# Side-chain replacements in a minibinder against a Melghirimyces UPF0342 protein

A helical surface that mixes nonpolar, polar and charged side chains poses a problem of balance: a binder must cover the nonpolar groups without stranding the others away from water or a partner. The UPF0342 protein SAMN06264849_10187 from Melghirimyces presents such a surface, here to a 92-residue minibinder. All structures are predicted, and every binding outcome is computed from them rather than measured.

Target sequence: MSEENVYDKAHELARTIRSSEEWKALAKTWEDVDKNPEHRRYIEQFRELSMELQALQMQGKDPSQEKGEEWNRLLQKIQSDSTLSKYLESERRFGQLMADINRIVSGPVEELYKNSRGK

Starting binder: HELSPLERFIQLLQEARRVYKRVRRRLQRRRRRAGGRKDSSSSDDNFLEYQLEKFERFLPRAQLHVAINPDDDEVILQAERAIERWLRFLER

Each round makes replacements in the binder, always in the running best, which is initially the starting design.

## Round 1: Q14W/R57E/L64N

The Q14W/R57E/L64N variant is predicted to engage the target less strongly than the running best does, and is set aside. Binder W14 reaches target K114 and R117, and binder N64 hydrogen-bonds to target N102 and S106. However, R57E gives up a salt bridge to target E91 and contact with A99, while binder E7 and I10 also lose contacts. These losses may outweigh the gains.

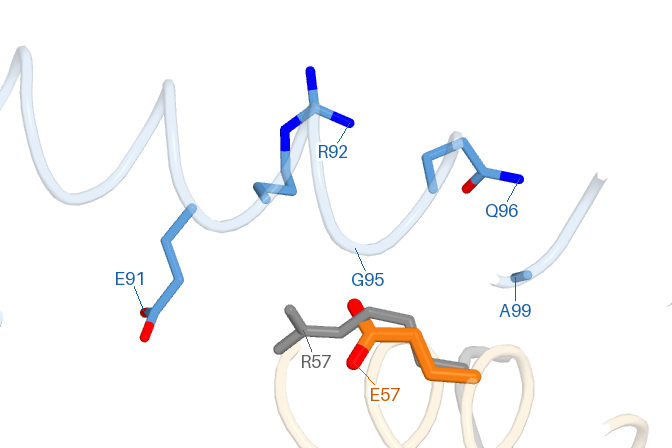
R57E near target E91, G95 and A99, with the old side chain gray, the new one orange and target residues blue. Dashes in these pictures mark polar contacts in a single prediction; a bond that most other predictions lack is treated as absent in the text.

## Round 2: N46Q

With N46Q, predicted binding is greatly diminished. Binder N46, in helix 2, hydrogen-bonds to target N72. Glutamine keeps the amide but adds a methylene, and the variant cannot be placed reliably on the target, which suggests that the reach of this side chain matters.

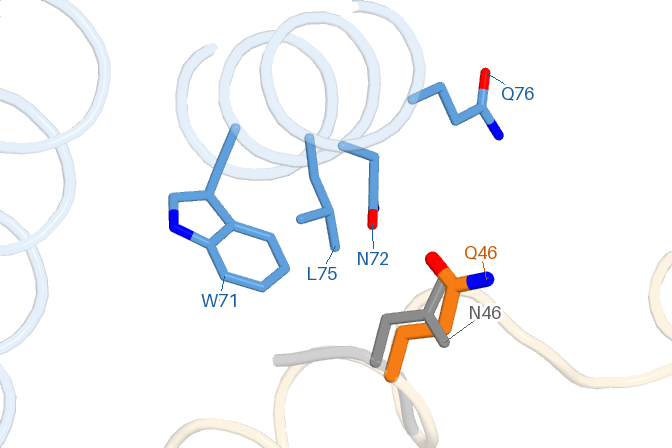
N46Q near target W71, N72 and L75.

## Round 3: L13I/Q51Y/L64I

L13I/Q51Y/L64I brings a large loss in computed affinity. The original residues only graze the target, at E110, Q54/Q57 and N102/V105/S106 respectively, yet no dependable complex emerges. The contacts do not explain this result.

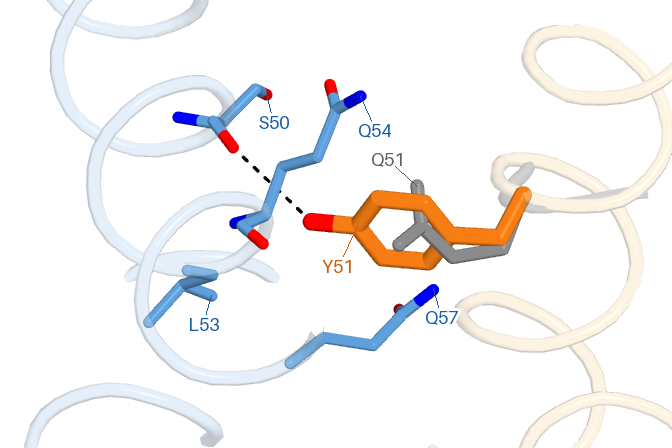
Q51Y near target S50, L53, Q54 and Q57.

## Round 4: Q11Y/N46S/A82I

Predicted affinity after Q11Y/N46S/A82I stands far below that of the running best, and the binding mode is unresolved. Serine may be too short to reach target N72, consistent with a need for asparagine's geometry. The added bulk at binder positions 11 and 82, near target R117 and M58, could also be responsible.

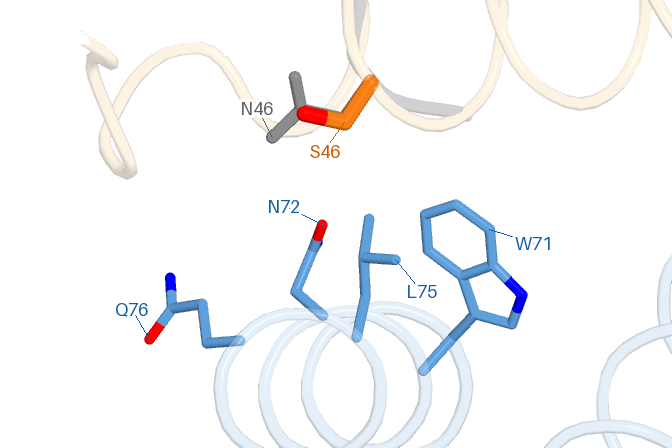
N46S near target W71, N72 and L75.

## Round 5: L3F/E7D/F47L

The L3F/E7D/F47L variant is expected to engage the target far less strongly than the running best does. Binder L3 ordinarily touches target R117, binder E7 meets target Y113 and S116, and binder F47 rests against target L53 and W71. With all of these altered and no reliable complex to inspect, the cause remains open.

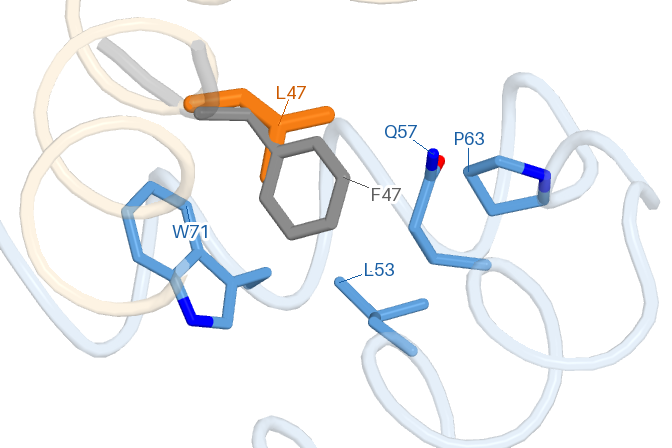
F47L near target L53, Q57 and W71.

## Round 6: Y50V

Y50V diminishes modelled binding. Binder Y50 lies against target F46, S50 and W71 and hydrogen-bonds to that serine, whereas valine retains only W71. New binder contacts with target Q54 and Q57 do not compensate, so this partly aromatic patch appears to favor the broad ring.

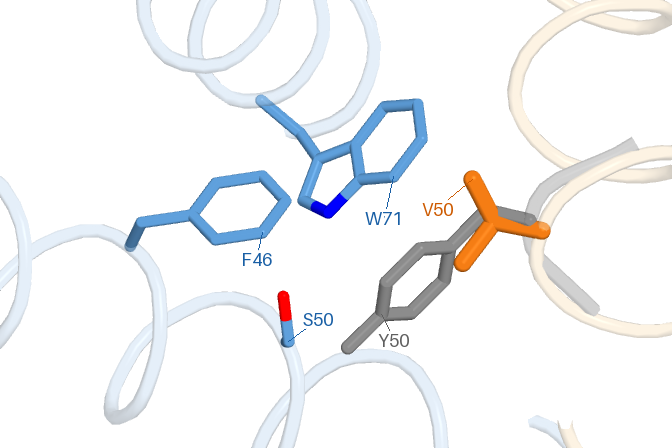
Y50V near target F46, S50 and W71.

## Round 7: R17A

R17A produces a large loss in predicted affinity. Alanine cannot make the salt bridge from binder helix 1 to target E110, and the variant finds no convincing placement. The replacement is costly in this background, although the result does not separate the lost bridge from other effects of truncation.

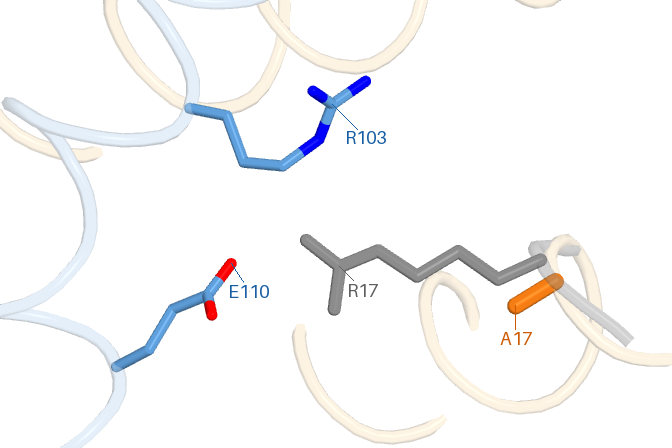
R17A near target R103 and E110.

## Round 8: E7L/A67K/R92K

Computed affinity after E7L/A67K/R92K falls far below that of the running best, with no trustworthy complex. E7L removes the group that hydrogen-bonds to target S116, A67K puts a long charged chain where alanine meets target V109, and R92K alters the partner of target D62. Any of them might contribute.

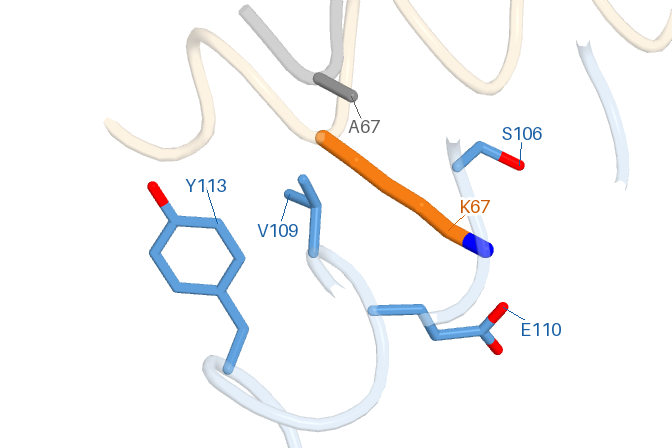
A67K near target S106, V109, E110 and Y113.

## Round 9: E56R/R57Q/P60G

The E56R/R57Q/P60G variant is predicted to engage the target more strongly than the running best does, and takes its place. Binder E56 only brushes target Q96 and A99, but R56 forms a salt bridge with target D100. Binder Q57 keeps target G95 while losing the E91 bridge, and G60 largely gives up proline's contacts with target A99, N102 and R103. The new charge pair and relief of a proline within helix 2 are plausible benefits, though neither is isolated.

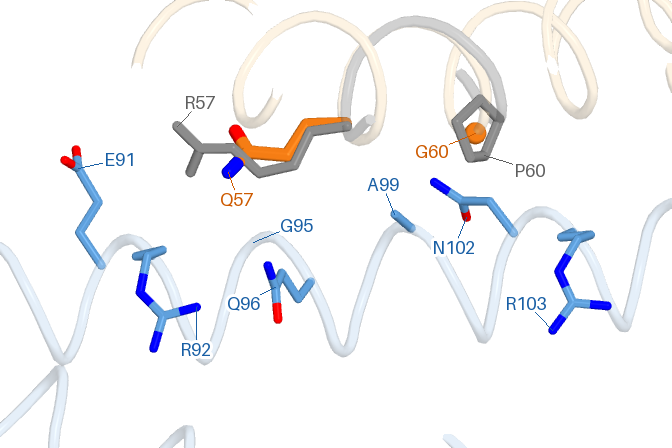
R57Q and P60G near target E91, G95, A99, N102 and R103.

## Round 10: L3K/F47S/W86H

With L3K/F47S/W86H, predicted binding is sharply diminished and the binder's placement is uncertain. Serine removes the ring that covers target L53, Q57 and W71, and histidine shrinks the helix 3 ring against target Q54 and M58. L3K also introduces a positive charge near target R117. Lost nonpolar surface is a plausible cause.

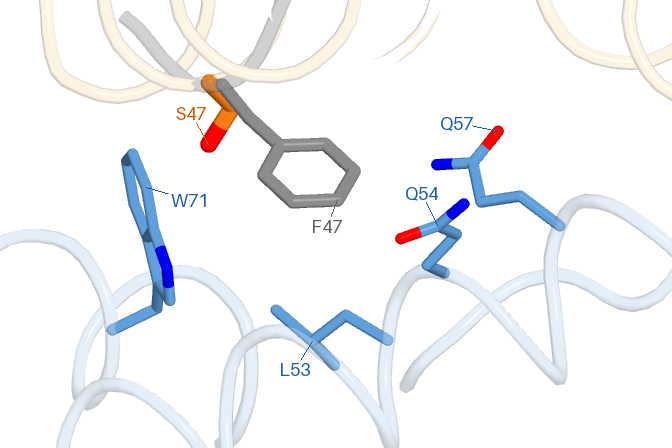
F47S, laid onto the earlier design's pose, near target L53, Q54, Q57 and W71.

## Round 11: I10H/F47L/E53D

I10H/F47L/E53D gives a loss in modelled affinity. Binder H10 still meets target E110, and binder D53 adds a hydrogen bond involving the backbone with target Q96. Binder L47, however, keeps W71 while losing target L53 and Q57. Binder R17 also loses its bridge to target E110 and approaches the like-charged R103.

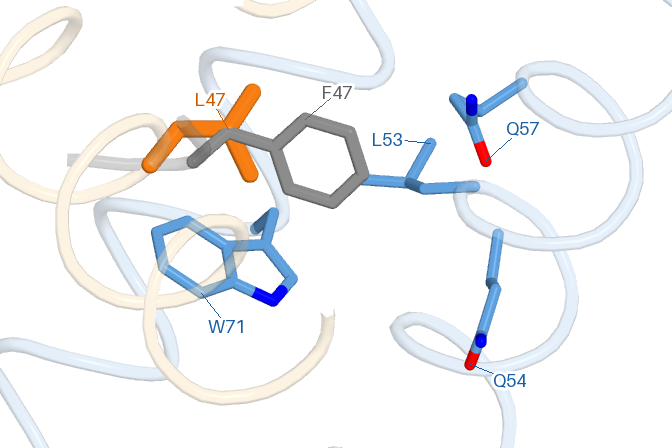
F47L near target L53, Q57 and W71.

## Round 12: E53D

Predicted affinity after E53D alone stands above that of the running best, and the replacement is carried forward. Aspartate keeps the contact with target R92 and again forms the backbone hydrogen bond with Q96, although binder F47 loses touch with target Q57. The shorter acid seems to fit better here, which points to I10H or F47L as the cost in round 11.

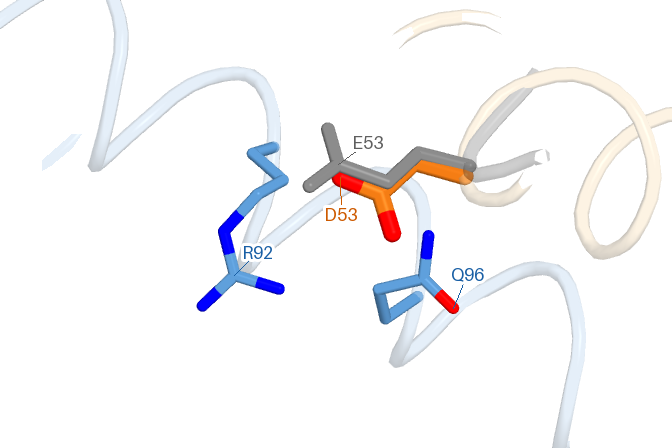
E53D near target R92 and Q96.

## Round 13: Q14H/R17A/D53E

The Q14H/R17A/D53E variant is expected to engage the target less strongly than the running best does. Binder E53 forms a salt bridge with target R92 but forfeits the Q96 bond. In binder helix 1, positions 10 and 14 release target K114, and position 17 releases R103 and E110. The outcome agrees with the earlier single replacements at 17 and 53.

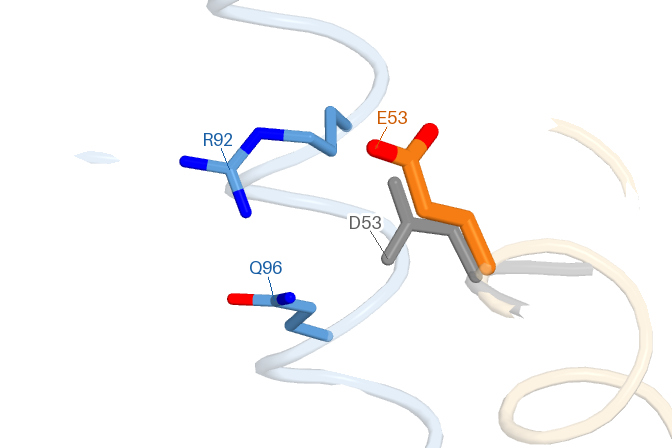
D53E near target R92 and Q96.

## Round 14: Q11I/Y50M/Q57D

Q11I/Y50M/Q57D greatly diminishes computed binding and leaves no reliable complex. Isoleucine cannot reproduce the hydrogen bond from binder Q11 to the backbone of target S116. Methionine removes the ring facing target F46 and W71, and aspartate places an acid by target G95, near E91. The result echoes Y50V and R57E without singling out either position.

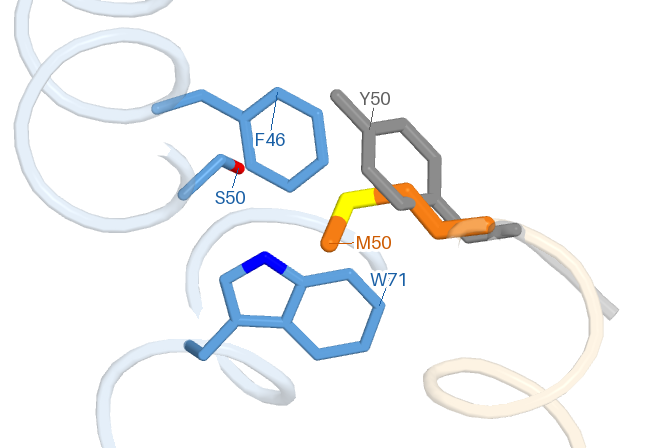
Y50M near target F46, S50 and W71.

## Round 15: L3S/L6M/R17E

L3S/L6M/R17E yields a gain in predicted affinity and becomes the running best. Where binder L6 touches only target Y113, the longer, flexible M6 spans E110, Y113 and K114. Binder E7 shifts toward target K114, and binder P70 gains target V109. Neither S3 nor E17 holds a lasting contact, so the former contacts with target R117, R103 and E110 are dispensable here, despite the cost of R17A earlier. Methionine's wider coverage may explain the gain, but it is not tested alone.

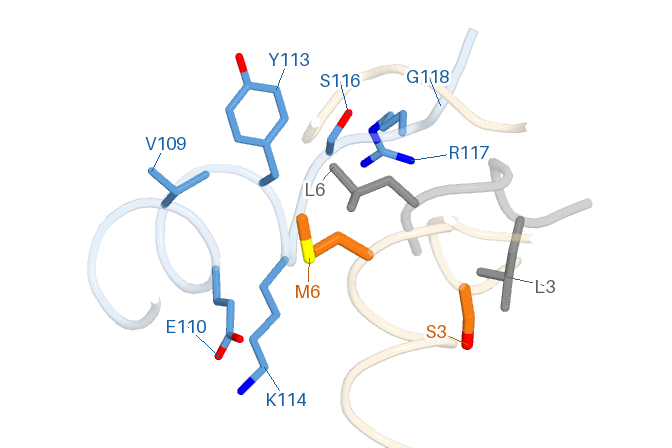
L6M and L3S near target E110, Y113, K114 and R117.

## Round 16: F47L

Modelled affinity after F47L alone stands below that of the running best. Leucine retains target L53 and W71 but misses Q57, which binder W86 now touches. Hydrophobicity alone seems insufficient, and the flat phenyl ring probably fits this patch better.

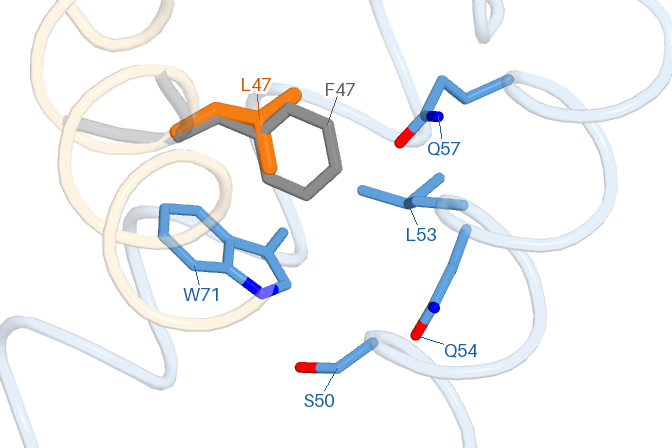
F47L near target L53, Q57 and W71.

## Round 17: R33A/F47L/A67F

The R33A/F47L/A67F variant is predicted to engage the target far less strongly than the running best does. Binder position 33 has no persistent contact in either form, and L47 keeps only target W71. Binder F67 extends beyond target S106 and V109 to E110, while binder M6 loses target E110 and K114. The new ring may displace helix 1, compounding the cost of F47L.

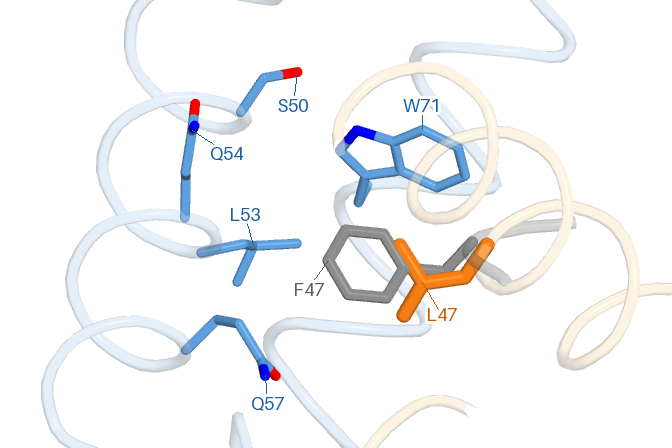
F47L near target L53, Q57 and W71.

## Round 18: Q14E/Q63A/A67F

With Q14E/Q63A/A67F, predicted binding is diminished. Binder E14 forms a salt bridge with target K114 but sits close to the like-charged E110. Q63A loses hydrogen bonds with target S106 and E110. Binder F67 again reaches target E110, and binder M6 again loses E110 and K114. A new bridge from binder E17 to target R103 does not offset these changes.

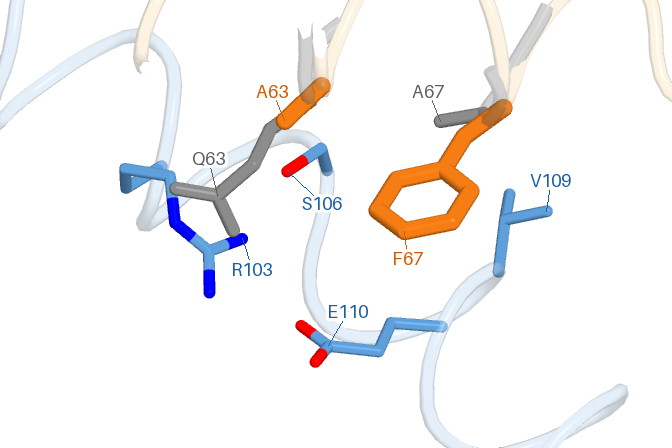
A67F and Q63A near target R103, S106, V109 and E110.

## Round 19: F47W/Q51L/P70E

F47W/Q51L/P70E results in a loss in computed affinity. Binder W47 adds contacts with target S50 and Q54 and a hydrogen bond to Q57. Binder L51 loosens from target Q54, while binder E70 preserves the contacts with target V109 and Y113. Farther away, binder M6 loses target E110 and K114, and binder D53 its bond with target Q96. A richer local interface may thus come at the expense of the overall fit.

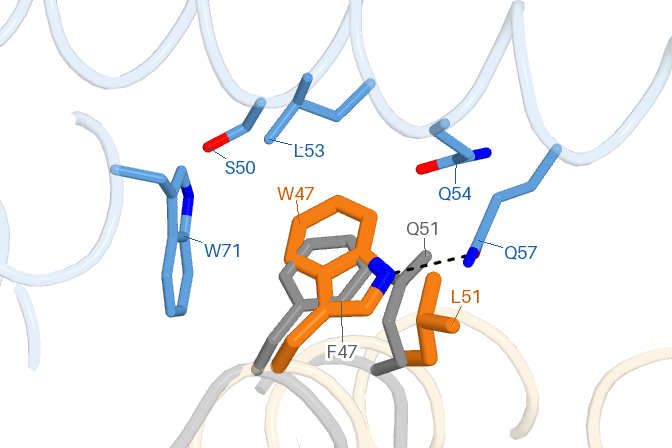
F47W and Q51L near target S50, L53, Q54, Q57 and W71.

## The resulting design

The best design overall is that of round 15, carrying L3S/L6M/R17E/E53D/E56R/R57Q/P60G. Its predicted binding is far stronger than that of the starting design, and its interface is modelled with confidence.

Final binder: HESSPMERFIQLLQEAERVYKRVRRRLQRRRRRAGGRKDSSSSDDNFLEYQLDKFRQFLGRAQLHVAINPDDDEVILQAERAIERWLRFLER

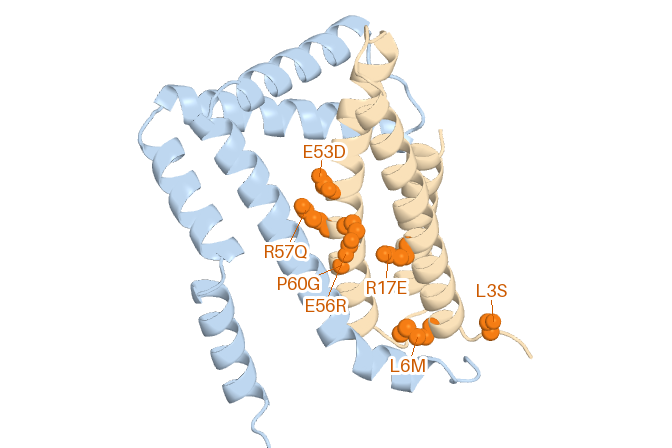
The final complex, with the target pale blue, the binder pale orange and side chains that differ from the start as orange spheres.

## What the target asks of a binder

The predictions favor an interface carried mainly by binder helix 2, with phenylalanine at 47 and tyrosine at 50 covering target F46, L53 and W71, and asparagine at 46 pairing with target N72. A short acid at binder position 53 suits target R92 and Q96. Single replacements support each of these preferences.

Evidence from combined replacements favors arginine at binder position 56 opposite target D100, together with neutral Q57 and G60. It also favors the bonding amide of Q63, a small residue at 67, and methionine at 6 across target E110, Y113 and K114. Binder R85, W86 and F89 cover target M58, and binder R92 pairs with target D62, although these roles are not tested individually.

The predictions discourage shrinking the rings at binder positions 47 and 50, changing the length of the side chain at 46, and placing alanine at 17. More tentatively, they discourage bulk at 67 and an acid at 57. Added contacts are no guarantee of higher predicted affinity, particularly when they coincide with helix 1 losing its hold on target E110 and K114.